# Substitutions in an antibody Fv against an acetyltransferase

This site on the acetyltransferase combines three kinds of chemistry: a loop crowded with aspartates, an aromatic and aliphatic patch, and a short strand flanked by glycines with accessible backbone. A binder has to cover the nonpolar surface while compensating the charged and polar groups for the water they lose.

Target sequence: MATPPGSPDPHGPGGSSHRLRLEKVTPDNIDAAIALKVGPGQERFVSPVVKSLAEAYVHPATAWPRLVYDGDELVGFVMAFFDIRFNPDDPDDRPRSGLWRLNIGHGRQGRGYGRFAVDAVRAEIRRRGGSRVTVTWAEGEGGPEPFYLRLGFRRTGEISGDQVVGELDLAGA

Starting Fv: VH: QVQLQESGPGLVKPSQTLSLTCSFSGFPSFFFGYGLGWIRQPSGKGLEWLAYIASSDTKRYNPSLKSRLTISKDTSKNQVSLKITSVTAADTAVYFCARISLGLASYWGQGTLVTVSS VL: DIQMTQSTSSLSASVGDRVTITCRASQRIKRSLAWYQQKPGKAVKLLIYYTSKVQSGVPSRFSGSGSGTDYTLTISSLQQEDFATYFCQQAESGSLTFGQGTKLEIK

Computed backbone of the complex, before any changes:
Amino acid sequence: MATPPGSPDPHGPGGSSHRLRLEKVTPDNIDAAIALKVGPGQERFVSPVVKSLAEAYVHPATAWPRLVYDGDELVGFVMAFFDIRFNPDDPDDRPRSGLWRLNIGHGRQGRGYGRFAVDAVRAEIRRRGGSRVTVTWAEGEGGPEPFYLRLGFRRTGEISGDQVVGELDLAGA
Amino acid sequence: QVQLQESGPGLVKPSQTLSLTCSFSGFPSFFFGYGLGWIRQPSGKGLEWLAYIASSDTKRYNPSLKSRLTISKDTSKNQVSLKITSVTAADTAVYFCARISLGLASYWGQGTLVTVSS
Amino acid sequence: DIQMTQSTSSLSASVGDRVTITCRASQRIKRSLAWYQQKPGKAVKLLIYYTSKVQSGVPSRFSGSGSGTDYTLTISSLQQEDFATYFCQQAESGSLTFGQGTKLEIK
């Protein structure tokens, strides 16, 4: 039975919420946020949350850190960036917004948390008037490329530092 | 405005470590893939990329030379340094510093000649 | 790594000629192909990036084209100041890989 808009699902999470949401990092949740660990072998593809929060502190106009909750359970971390000129030597390179970090807790992959986080970043970029989402990722066995390709990102043929640049147009939605 | 100036020893003896410095200005703070690299050219030959370091401190090296190369930066001095260990006559070249954005060497210094000779 | 090959090491032409310099990649590249100009005693200059975009300050007689593995730099009407060596470069493999260079000599 489809749930009507704006009403709780009567067969939802039972004794706890299964609704996914983003939360800001606060004094009450920062210790849990910093303790979030990705799975073995994934640490080389994404910085730890504590580094991302330090980067957000020094880039407050461009960084957008958020925690991913499933009910009362902290399951992930996502950080977006907004309005970054990737190639300042190209006058035609429009500012880009997109995904900077995505950390899904160990043992919690494959449950839609990554897609939710990316969709939330897409929605925020659209709200700010953006028409595309940019992501960069490291190449390597076991890395995140298959995940981004499944979400519709395509390589642009650009390399940022040593990372592949991928892009998803919002207009096709 | 981007300005790049290489400095180096001019002459280095075989087996020693070659140290190069690039002084730069006009290099904006940028945390994605934007930085300085080193490219060399032996006399009468082509260009060979050696390394780069991003403003985020991400480092990358030419795989064929990686074991001999160290790149670093000192932001308080606006300098990037490259060290090449165990040099031989094959390391004799003009060494260029370049600004690299999205894998493109947008601005180049004038280069500094380093000769490896006994 | 993607290897870049410039099969012509030297090319002679006269002022006013249309000159084409070619570059072949060992694998398909999508768009991050660049061309550089090097004159004796001068800094190397970026001419063309993203296969066909002309860098600011580069004369309009320079153009780039290509796709897949085959790329060209074209000078539509050669000038005396175009005497130089030209290098192609790709940046899609995580390394910066240059072609061997093509020296353009003016007759």
């Amino acid at each position: 039975m489809a749930t009507p808009p704006g009403s709780p699902d009567p067969h939802g999470p039972g004794g706890s919420s299964h609704r996914l949401r983003l939360e800001k990092v606060t004094p009450d949740n920062i210790d849990a946020a910093i303790a979030l660990k990705v799975g073995p072998g994934q640490e080389r593809f994404v910085s730890p949350v504590v580094k991302s929060l330090a980067e957000a502190y020094v880039h407050p106009a461009t960084a957008w850190p958020r925690l991913v909750y499933d009910g009362d359970e902290l399951v992930g971390f996502v950080m977006a960036f907004f309005d970054i000129r990737f190639n300042p030597d190209d006058p035609d390179d429009r500012p880009r917004s997109g995904l900077w970090r995505l950390n899904i807790g160990h043992g919690r992959q494959g449950r839609g948390y990554g897609r939710f986080a990316v969709d939330a970043v897409r929605a925020e970029i659209r709200r700010r008037g953006g028409s595309r989402v940019t992501v960069t990722w490291a190449e390597g066995e076991g890395g995140p490329e298959p995940f981004y390709l499944r979400l519709g990102f395509r390589r642009t043929g650009e390399i940022s530092g040593d990372q592949v640049v991928g892009e998803l147009d919002l207009a096709g939605a | 405005q981007v300005q790049l100036q290489e400095s180096g020893p001019g002459l280095v003896k075989p087996s020693q470590t070659l140290s190069l410095t690039c002084s730069f200005s006009g290099f904006p703070s940028f945390f994605f893939g934007y930085g300085l690299g080193w490219i060399r050219q032996p006399s009468g030959k082509g260009l060979e990329w050696l390394a780069y370091i991003a403003s985020s401190d991400t480092k990358r090296y030419n795989p064929s030379l990686k074991s001999r190369l160290t790149i670093s930066k000192d932001t308080s001095k606006n300098q990037v340094s490259l060290k090449i260990t165990s040099v031989t006559a094959a390391d004799t070249a003009v060494y260029f510093c370049a600004r690299i954005s999205l894998g493109l060497a947008s601005y180049w210094g004038q280069g500094t000649l380093v000769t490896v000779s006994s | 790594d993607i290897q870049m090959t410039q099969s012509t090491s030297s090319l002679s032409a006269s002022v006013g000629d249309r000159v084409t310099i070619t570059c072949r990649a060992s694998q398909r590249i999508k768009r991050s192909l660049a061309w550089y100009q090097q004159k004796p005693g001068k800094a190397v200059k970026l001419l063309i990036y993203y296969t066909s975009k002309v860098q600011s300050g580069v004369p309009s007689r320079f153009s780039g084209s290509g796709s897949g593995t085959d790329y060209t730099l074209t000078i539509s009407s050669l000038q005396q100041e175009d005497f130089a060596t030209y290098f192609c470069q790709q940046a899609e493999s995580g390394s910066l890989t240059f072609g061997q260079g093509t020296k353009l000599e003016i007759k």

All structures and binding effects here are computed rather than measured. Numbering is sequential along each chain, not an antibody scheme. Binder residues are marked heavy or light, and all others belong to the target.

Trial 1. The substitutions are L to I at heavy position 104 and G to A at light position 94. With both in place, predicted binding is much stronger than for the starting design. Heavy L104, in CDR-H3, only grazes N87, and isoleucine makes no lasting contact. In CDR-L3, the glycine brushes I159, whereas alanine rests against I159 and D162. The added methyl plausibly fills a gap, but neither substitution is tested alone. This variant becomes the working design.

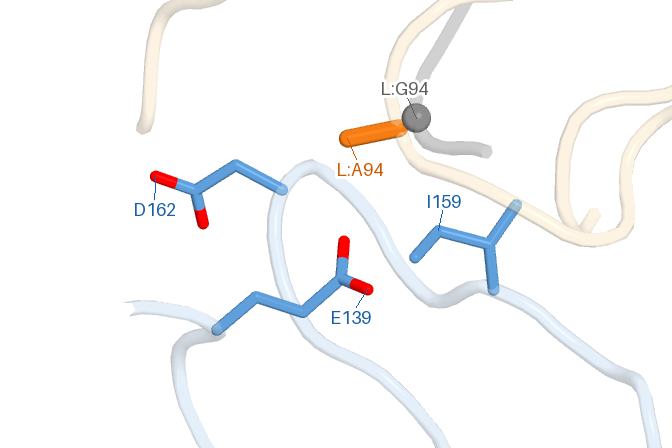
G to A at light position 94 near E139, I159 and D162, with the old residue gray, the new orange and the target blue. Dashes in these pictures mark polar contacts in a single prediction; a bond that most other predictions lack is treated as absent in the text.

Trial 2. F to N at heavy position 31, in CDR-H1, gives a variant that is predicted to bind better than the working design. The phenylalanine, which lies on H59, I84 and W100 in the starting design, has no stable contact by this stage. Asparagine hydrogen-bonds to the R85 backbone, so a polar partner seems more useful than an idle ring. The substitution is kept.

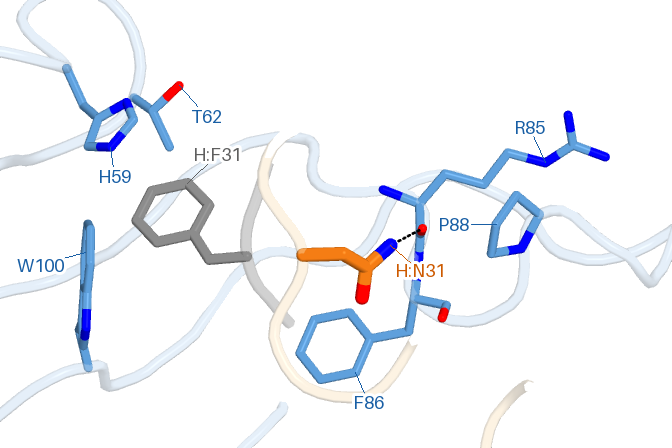
F to N at heavy position 31, with H59, R85, F86, P88 and W100.

Trial 3. With G to F at heavy position 35 and G to N at heavy position 103 installed, the Fv is expected to prove a far inferior binder. The first glycine has no steady contact, and the second only skims I159. Both new side chains reach S160 and G161, but the pose shifts and heavy F30 leaves H59 and W100. The added bulk may displace the Fv. Neither is kept.

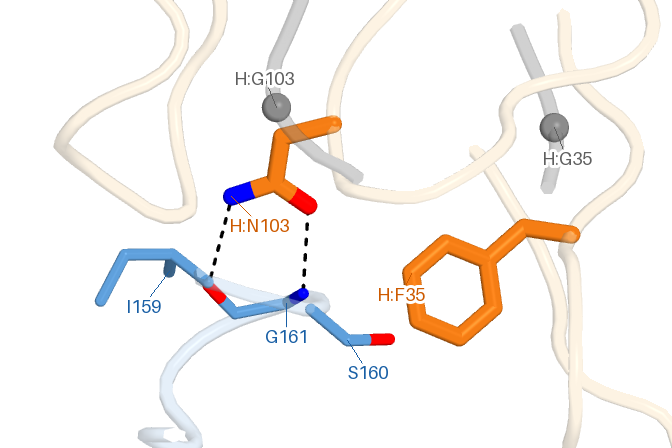
G to F at heavy position 35 and G to N at heavy position 103, with I159, S160 and G161.

Trial 4. With A to P at light position 94, modelled binding is about the same as for the working design. The alanine now makes only glancing contact with E139, I159 and D162, while proline settles against the last two. The position appears to accept either compact side chain, and alanine stays.

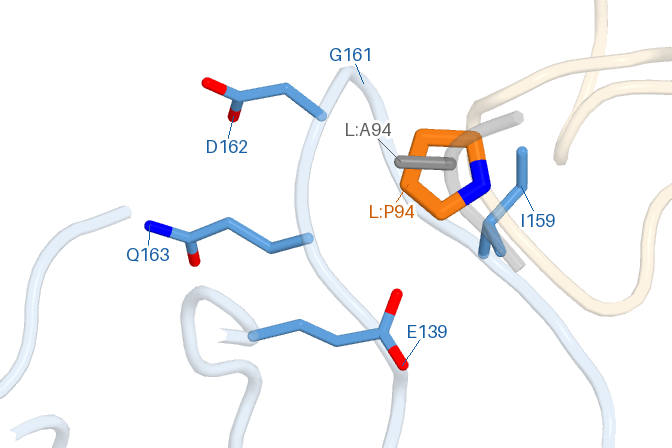
A to P at light position 94, with E139, I159 and D162.

Trial 5. G to N at heavy position 103 is made alone, and according to the prediction it binds far worse than the working design. This CDR-H3 residue goes from skimming I159 to touching G161 and hydrogen-bonding to its backbone, while heavy Y52 loses its own contact with G161. Glycine's small size or backbone freedom probably outweighs the new bond, and it is retained.

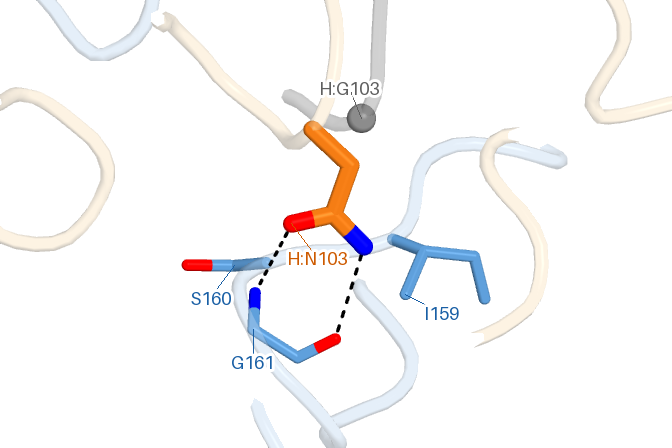
G to N at heavy position 103, with I159, S160 and G161.

Trial 6. With S to R at light position 32, in CDR-L1, the Fv is predicted to be a much poorer binder. Serine hydrogen-bonds to the G157 backbone. Arginine bonds to the T156 backbone instead and leans on E158, while light R31 loses its packing against G157 and E158. The long side chain may crowd its neighbour, and the serine stays.

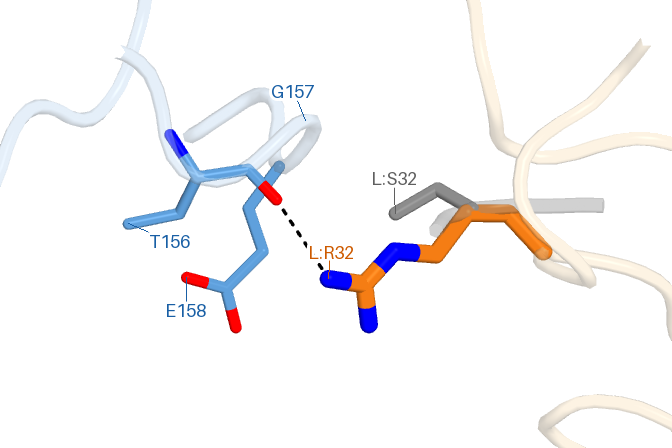
S to R at light position 32, with T156, G157 and E158.

Trial 7. With S to G at heavy position 101, in CDR-H3, computed binding is essentially unchanged. Serine touches and hydrogen-bonds to D89, whereas glycine bonds to N87 through its backbone. Heavy S106 also loses its bond to D89, and heavy Y107 gains contact there. Gains and losses seem to cancel, and the substitution is not adopted.

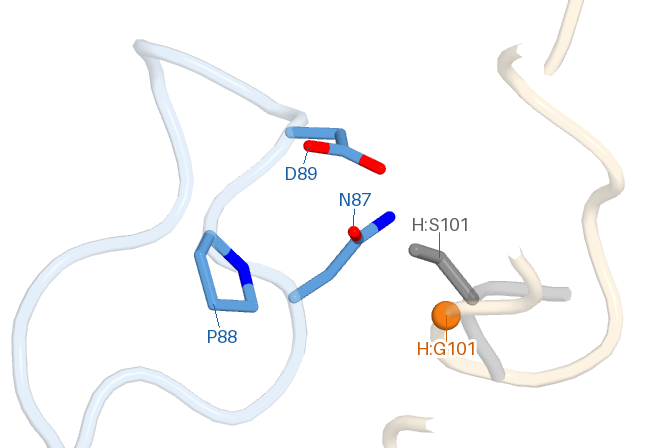
S to G at heavy position 101, with N87, P88 and D89.

Trial 8. The variant with F to D at heavy position 30 and G to N at heavy position 103 is predicted to bind far worse than the working design. Its pose is too uncertain for contacts to be read. Heavy F30, in CDR-H1, normally lies against H59 and W100, where a carboxylate is probably a poor replacement for a ring. However, the asparagine is already costly alone. Both are discarded.

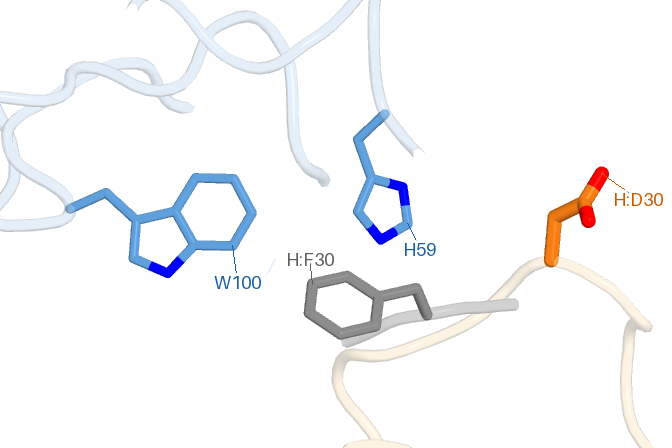
F to D at heavy position 30, with H59 and W100, the variant overlaid on the earlier design's pose.

Trial 9. With F to K at heavy position 30 and Y to E at light position 49 installed, the Fv is expected to be a far weaker binder. Again the variant cannot be placed reliably. Light Y49, a framework residue, normally touches and hydrogen-bonds to D90, which a glutamate would likely repel. Lysine removes the ring beside H59 and W100. Either could be responsible, and neither is kept.

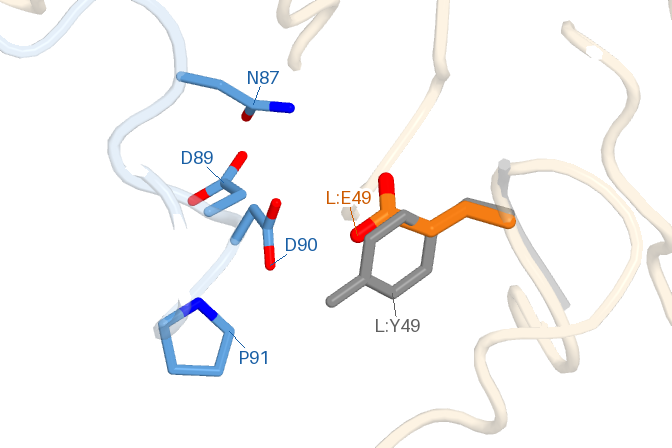
Y to E at light position 49, with N87, D89, D90 and P91, the variant overlaid on the earlier design's pose.

Trial 10. With K to N at light position 30, in CDR-L1, predicted binding is weaker than for the working design. Lysine hydrogen-bonds to the backbone of R155, a residue that the shorter asparagine scarcely reaches. Light R31 also loses its salt bridge to E158. Length and positive charge may both matter, and the lysine stays.

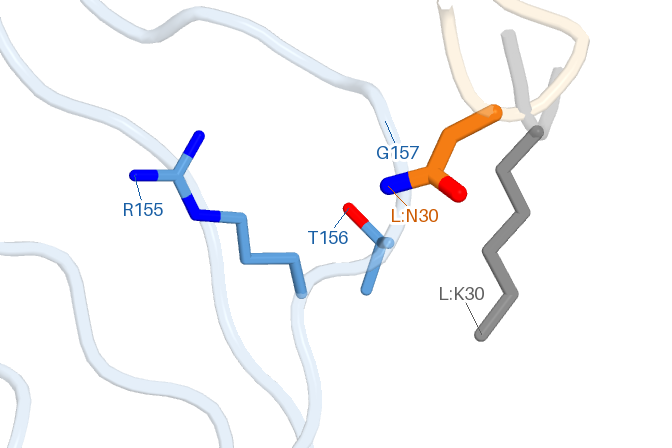
K to N at light position 30, with R155, T156 and G157.

Trial 11. Y to L at heavy position 34 is combined with S to G at heavy position 101, and the prediction has this variant binding better than the working design. Leucine sits on P88 as tyrosine does, and glycine again trades D89 for a backbone bond to N87. Elsewhere in CDR-H1, heavy P28 and heavy N31 meet P88 and the heavy F32 backbone bonds to S160, although heavy N31 gives up its bond to R85. Since the glycine alone is neutral, the smaller leucine may let the loop settle closer, perhaps with the glycine's help. Both enter the working design.

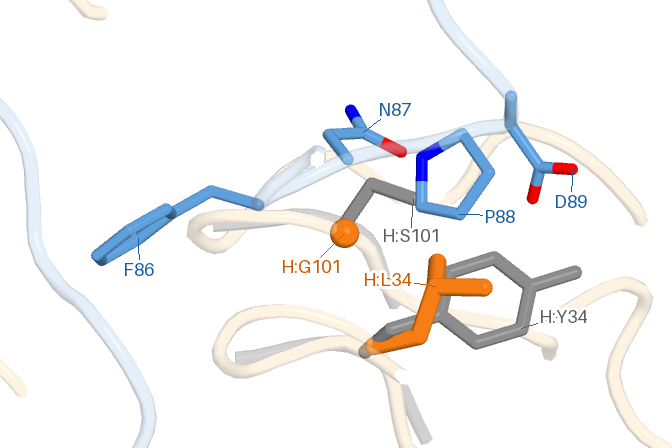
Y to L at heavy position 34 and S to G at heavy position 101, with F86, N87, P88 and D89.

Trial 12. With F to D at heavy position 30 and G to A at heavy position 33, the Fv is predicted to prove far inferior. The ring covers H59, I84 and W100, while aspartate merely brushes H59. Alanine touches F86 but lacks the glycine's backbone-to-backbone hydrogen bond with it, and heavy P28 and heavy N31 come off P88. Both substitutions may loosen CDR-H1, and both are dropped.

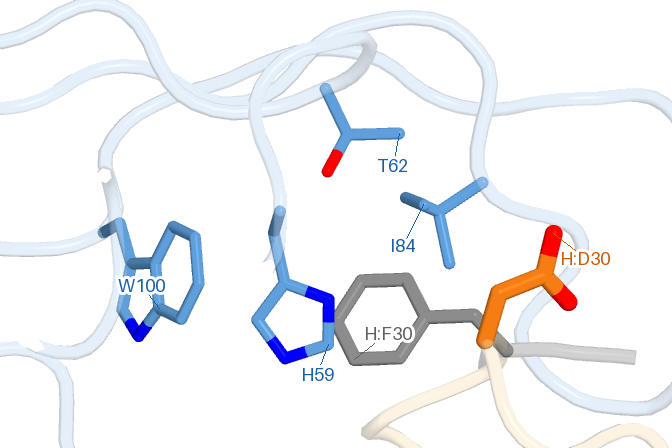
F to D at heavy position 30, with H59, T62, I84 and W100.

Trial 13. With G to A at heavy position 33 and G to N at heavy position 103 in place, modelled binding is much weaker than for the working design. Alanine again swaps the F86 backbone bond for simple packing, and asparagine again bonds to the G161 backbone. The asparagine's earlier penalty could explain the result, so alanine's share is unclear. Both glycines stay.

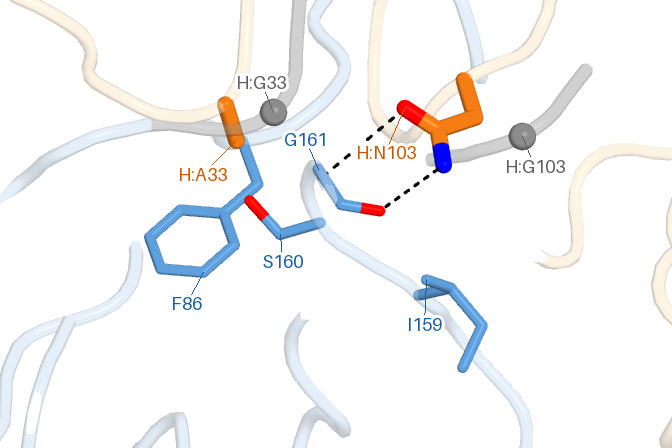
G to A at heavy position 33 and G to N at heavy position 103, with F86, I159, S160 and G161.

Trial 14. The variant with R to H at heavy position 60 and L to V at heavy position 102 is computed to bind far worse than the working design. In CDR-H2, histidine loses the arginine's contact with D162. In CDR-H3, leucine spans F86, N87 and S160, whereas valine meets I159 in a shifted pose, and the backbone bonds to F86 and N87 disappear. Leucine's reach may help fix the pose, though the two effects are not separated. Neither is kept.

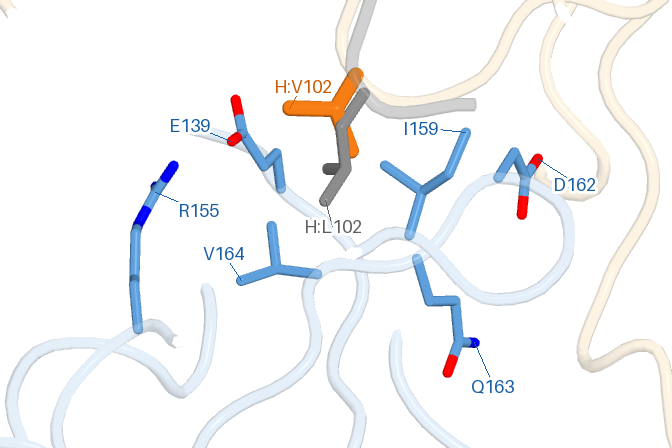
L to V at heavy position 102, with E139, I159 and D162, the old binder overlaid on the new pose.

Trial 15. With G to A at heavy position 33 and E to Y at light position 92 installed, the Fv is expected to be an inferior binder. In CDR-L3, tyrosine contacts G157 just as glutamate does. Alanine touches F86 and S160, but the F86 backbone bond is lost, and heavy P28 and heavy N31 again leave P88. This recurring pattern suggests, without proving, that the methyl disturbs CDR-H1. The pair is set aside.

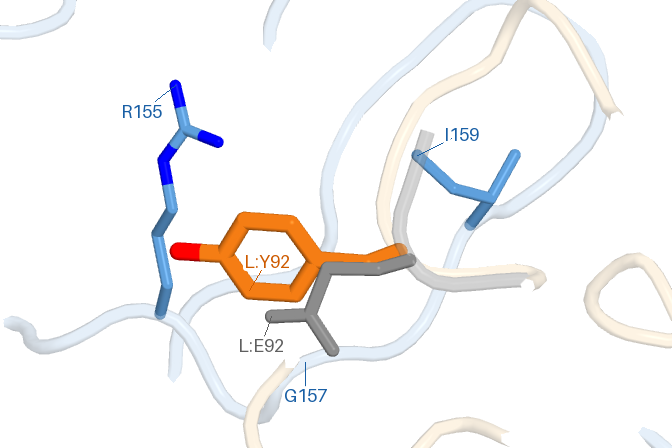
E to Y at light position 92, with R155, G157 and I159.

Trial 16. With S to R at light position 32, now on the updated working design, predicted binding is weaker. Arginine forms a salt bridge with E158, but the serine's bond to G157 goes, as do the light K30 bond to R155 and the light R31 packing against E158. The charge pair apparently does not repay these losses, so serine remains.

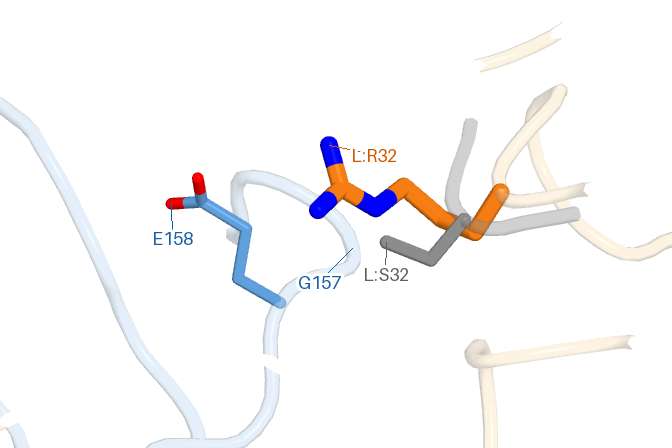
S to R at light position 32, with G157 and E158.

Trial 17. S to L at heavy position 56 joins S to R at light position 32, and the variant is predicted to bind far worse than the working design. In CDR-H2, leucine reaches W100 where serine has no lasting contact. Arginine pairs with E158 and trades the G157 backbone bond for one to T156, while light Y50 loses its hydrogen bond to E158. The contacts do not clearly explain why the loss is larger than with arginine alone. Neither is kept.

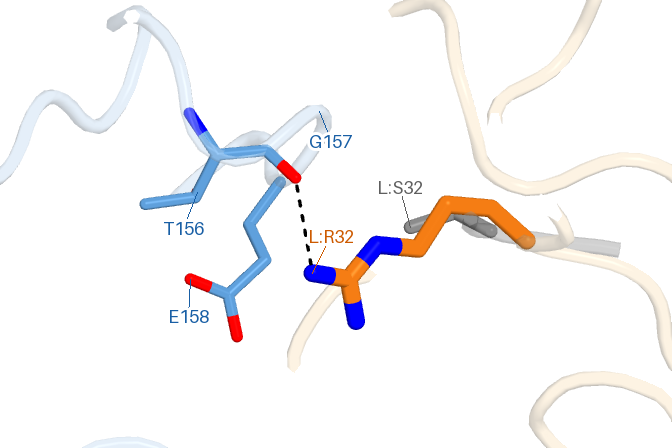
S to R at light position 32, with T156, G157 and E158.

The best design overall is the one from trial 11, which has a confidently modelled interface and is predicted to bind far better than the start. Its heavy chain carries F to N at position 31, Y to L at 34, S to G at 101 and L to I at 104, and its light chain carries G to A at 94.

Final Fv: VH: QVQLQESGPGLVKPSQTLSLTCSFSGFPSFNFGLGLGWIRQPSGKGLEWLAYIASSDTKRYNPSLKSRLTISKDTSKNQVSLKITSVTAADTAVYFCARIGLGIASYWGQGTLVTVSS VL: DIQMTQSTSSLSASVGDRVTITCRASQRIKRSLAWYQQKPGKAVKLLIYYTSKVQSGVPSRFSGSGSGTDYTLTISSLQQEDFATYFCQQAESASLTFGQGTKLEIK

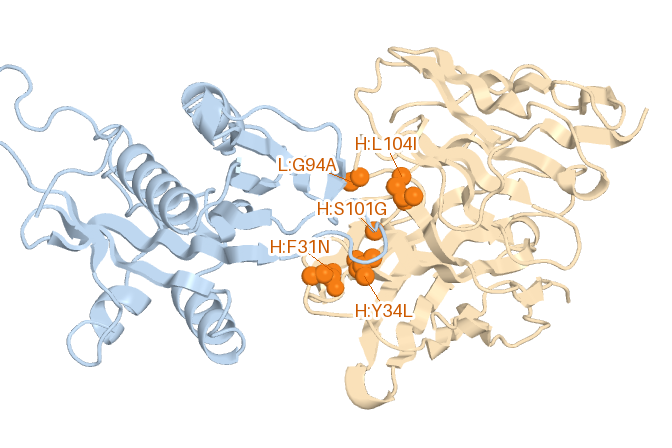
The final complex, with the target pale blue, the binder pale orange and the side chains that differ from the start as orange spheres.

On the nonpolar patch, the predictions favor aromatic rings: heavy F30 against H59, I84 and W100, alongside the untested heavy F32 against F81, I84, F86 and W100. Heavy L102 bridges the loop and strand, while heavy N31 and heavy L34 sit on P88, with heavy G101 bonding nearby. The acidic loop is met by positive charges and a hydroxyl, with heavy R99 at D89, light K53 at D92 and light Y49 at D90. Around the strand, the predictions favor hydrogen-bond donors of matching length, long at light K30 and short at light S32, plus a compact alanine or proline at light position 94.

They disfavor asparagine in place of heavy G103, arginine at light position 32 and asparagine at light position 30. On the weaker evidence of paired substitutions, they also disfavor charge at heavy position 30, an acid at light position 49, enlarging heavy G33 and shortening heavy L102. At this site, a new hydrogen bond or salt bridge often costs more in neighbouring contacts than it is predicted to return.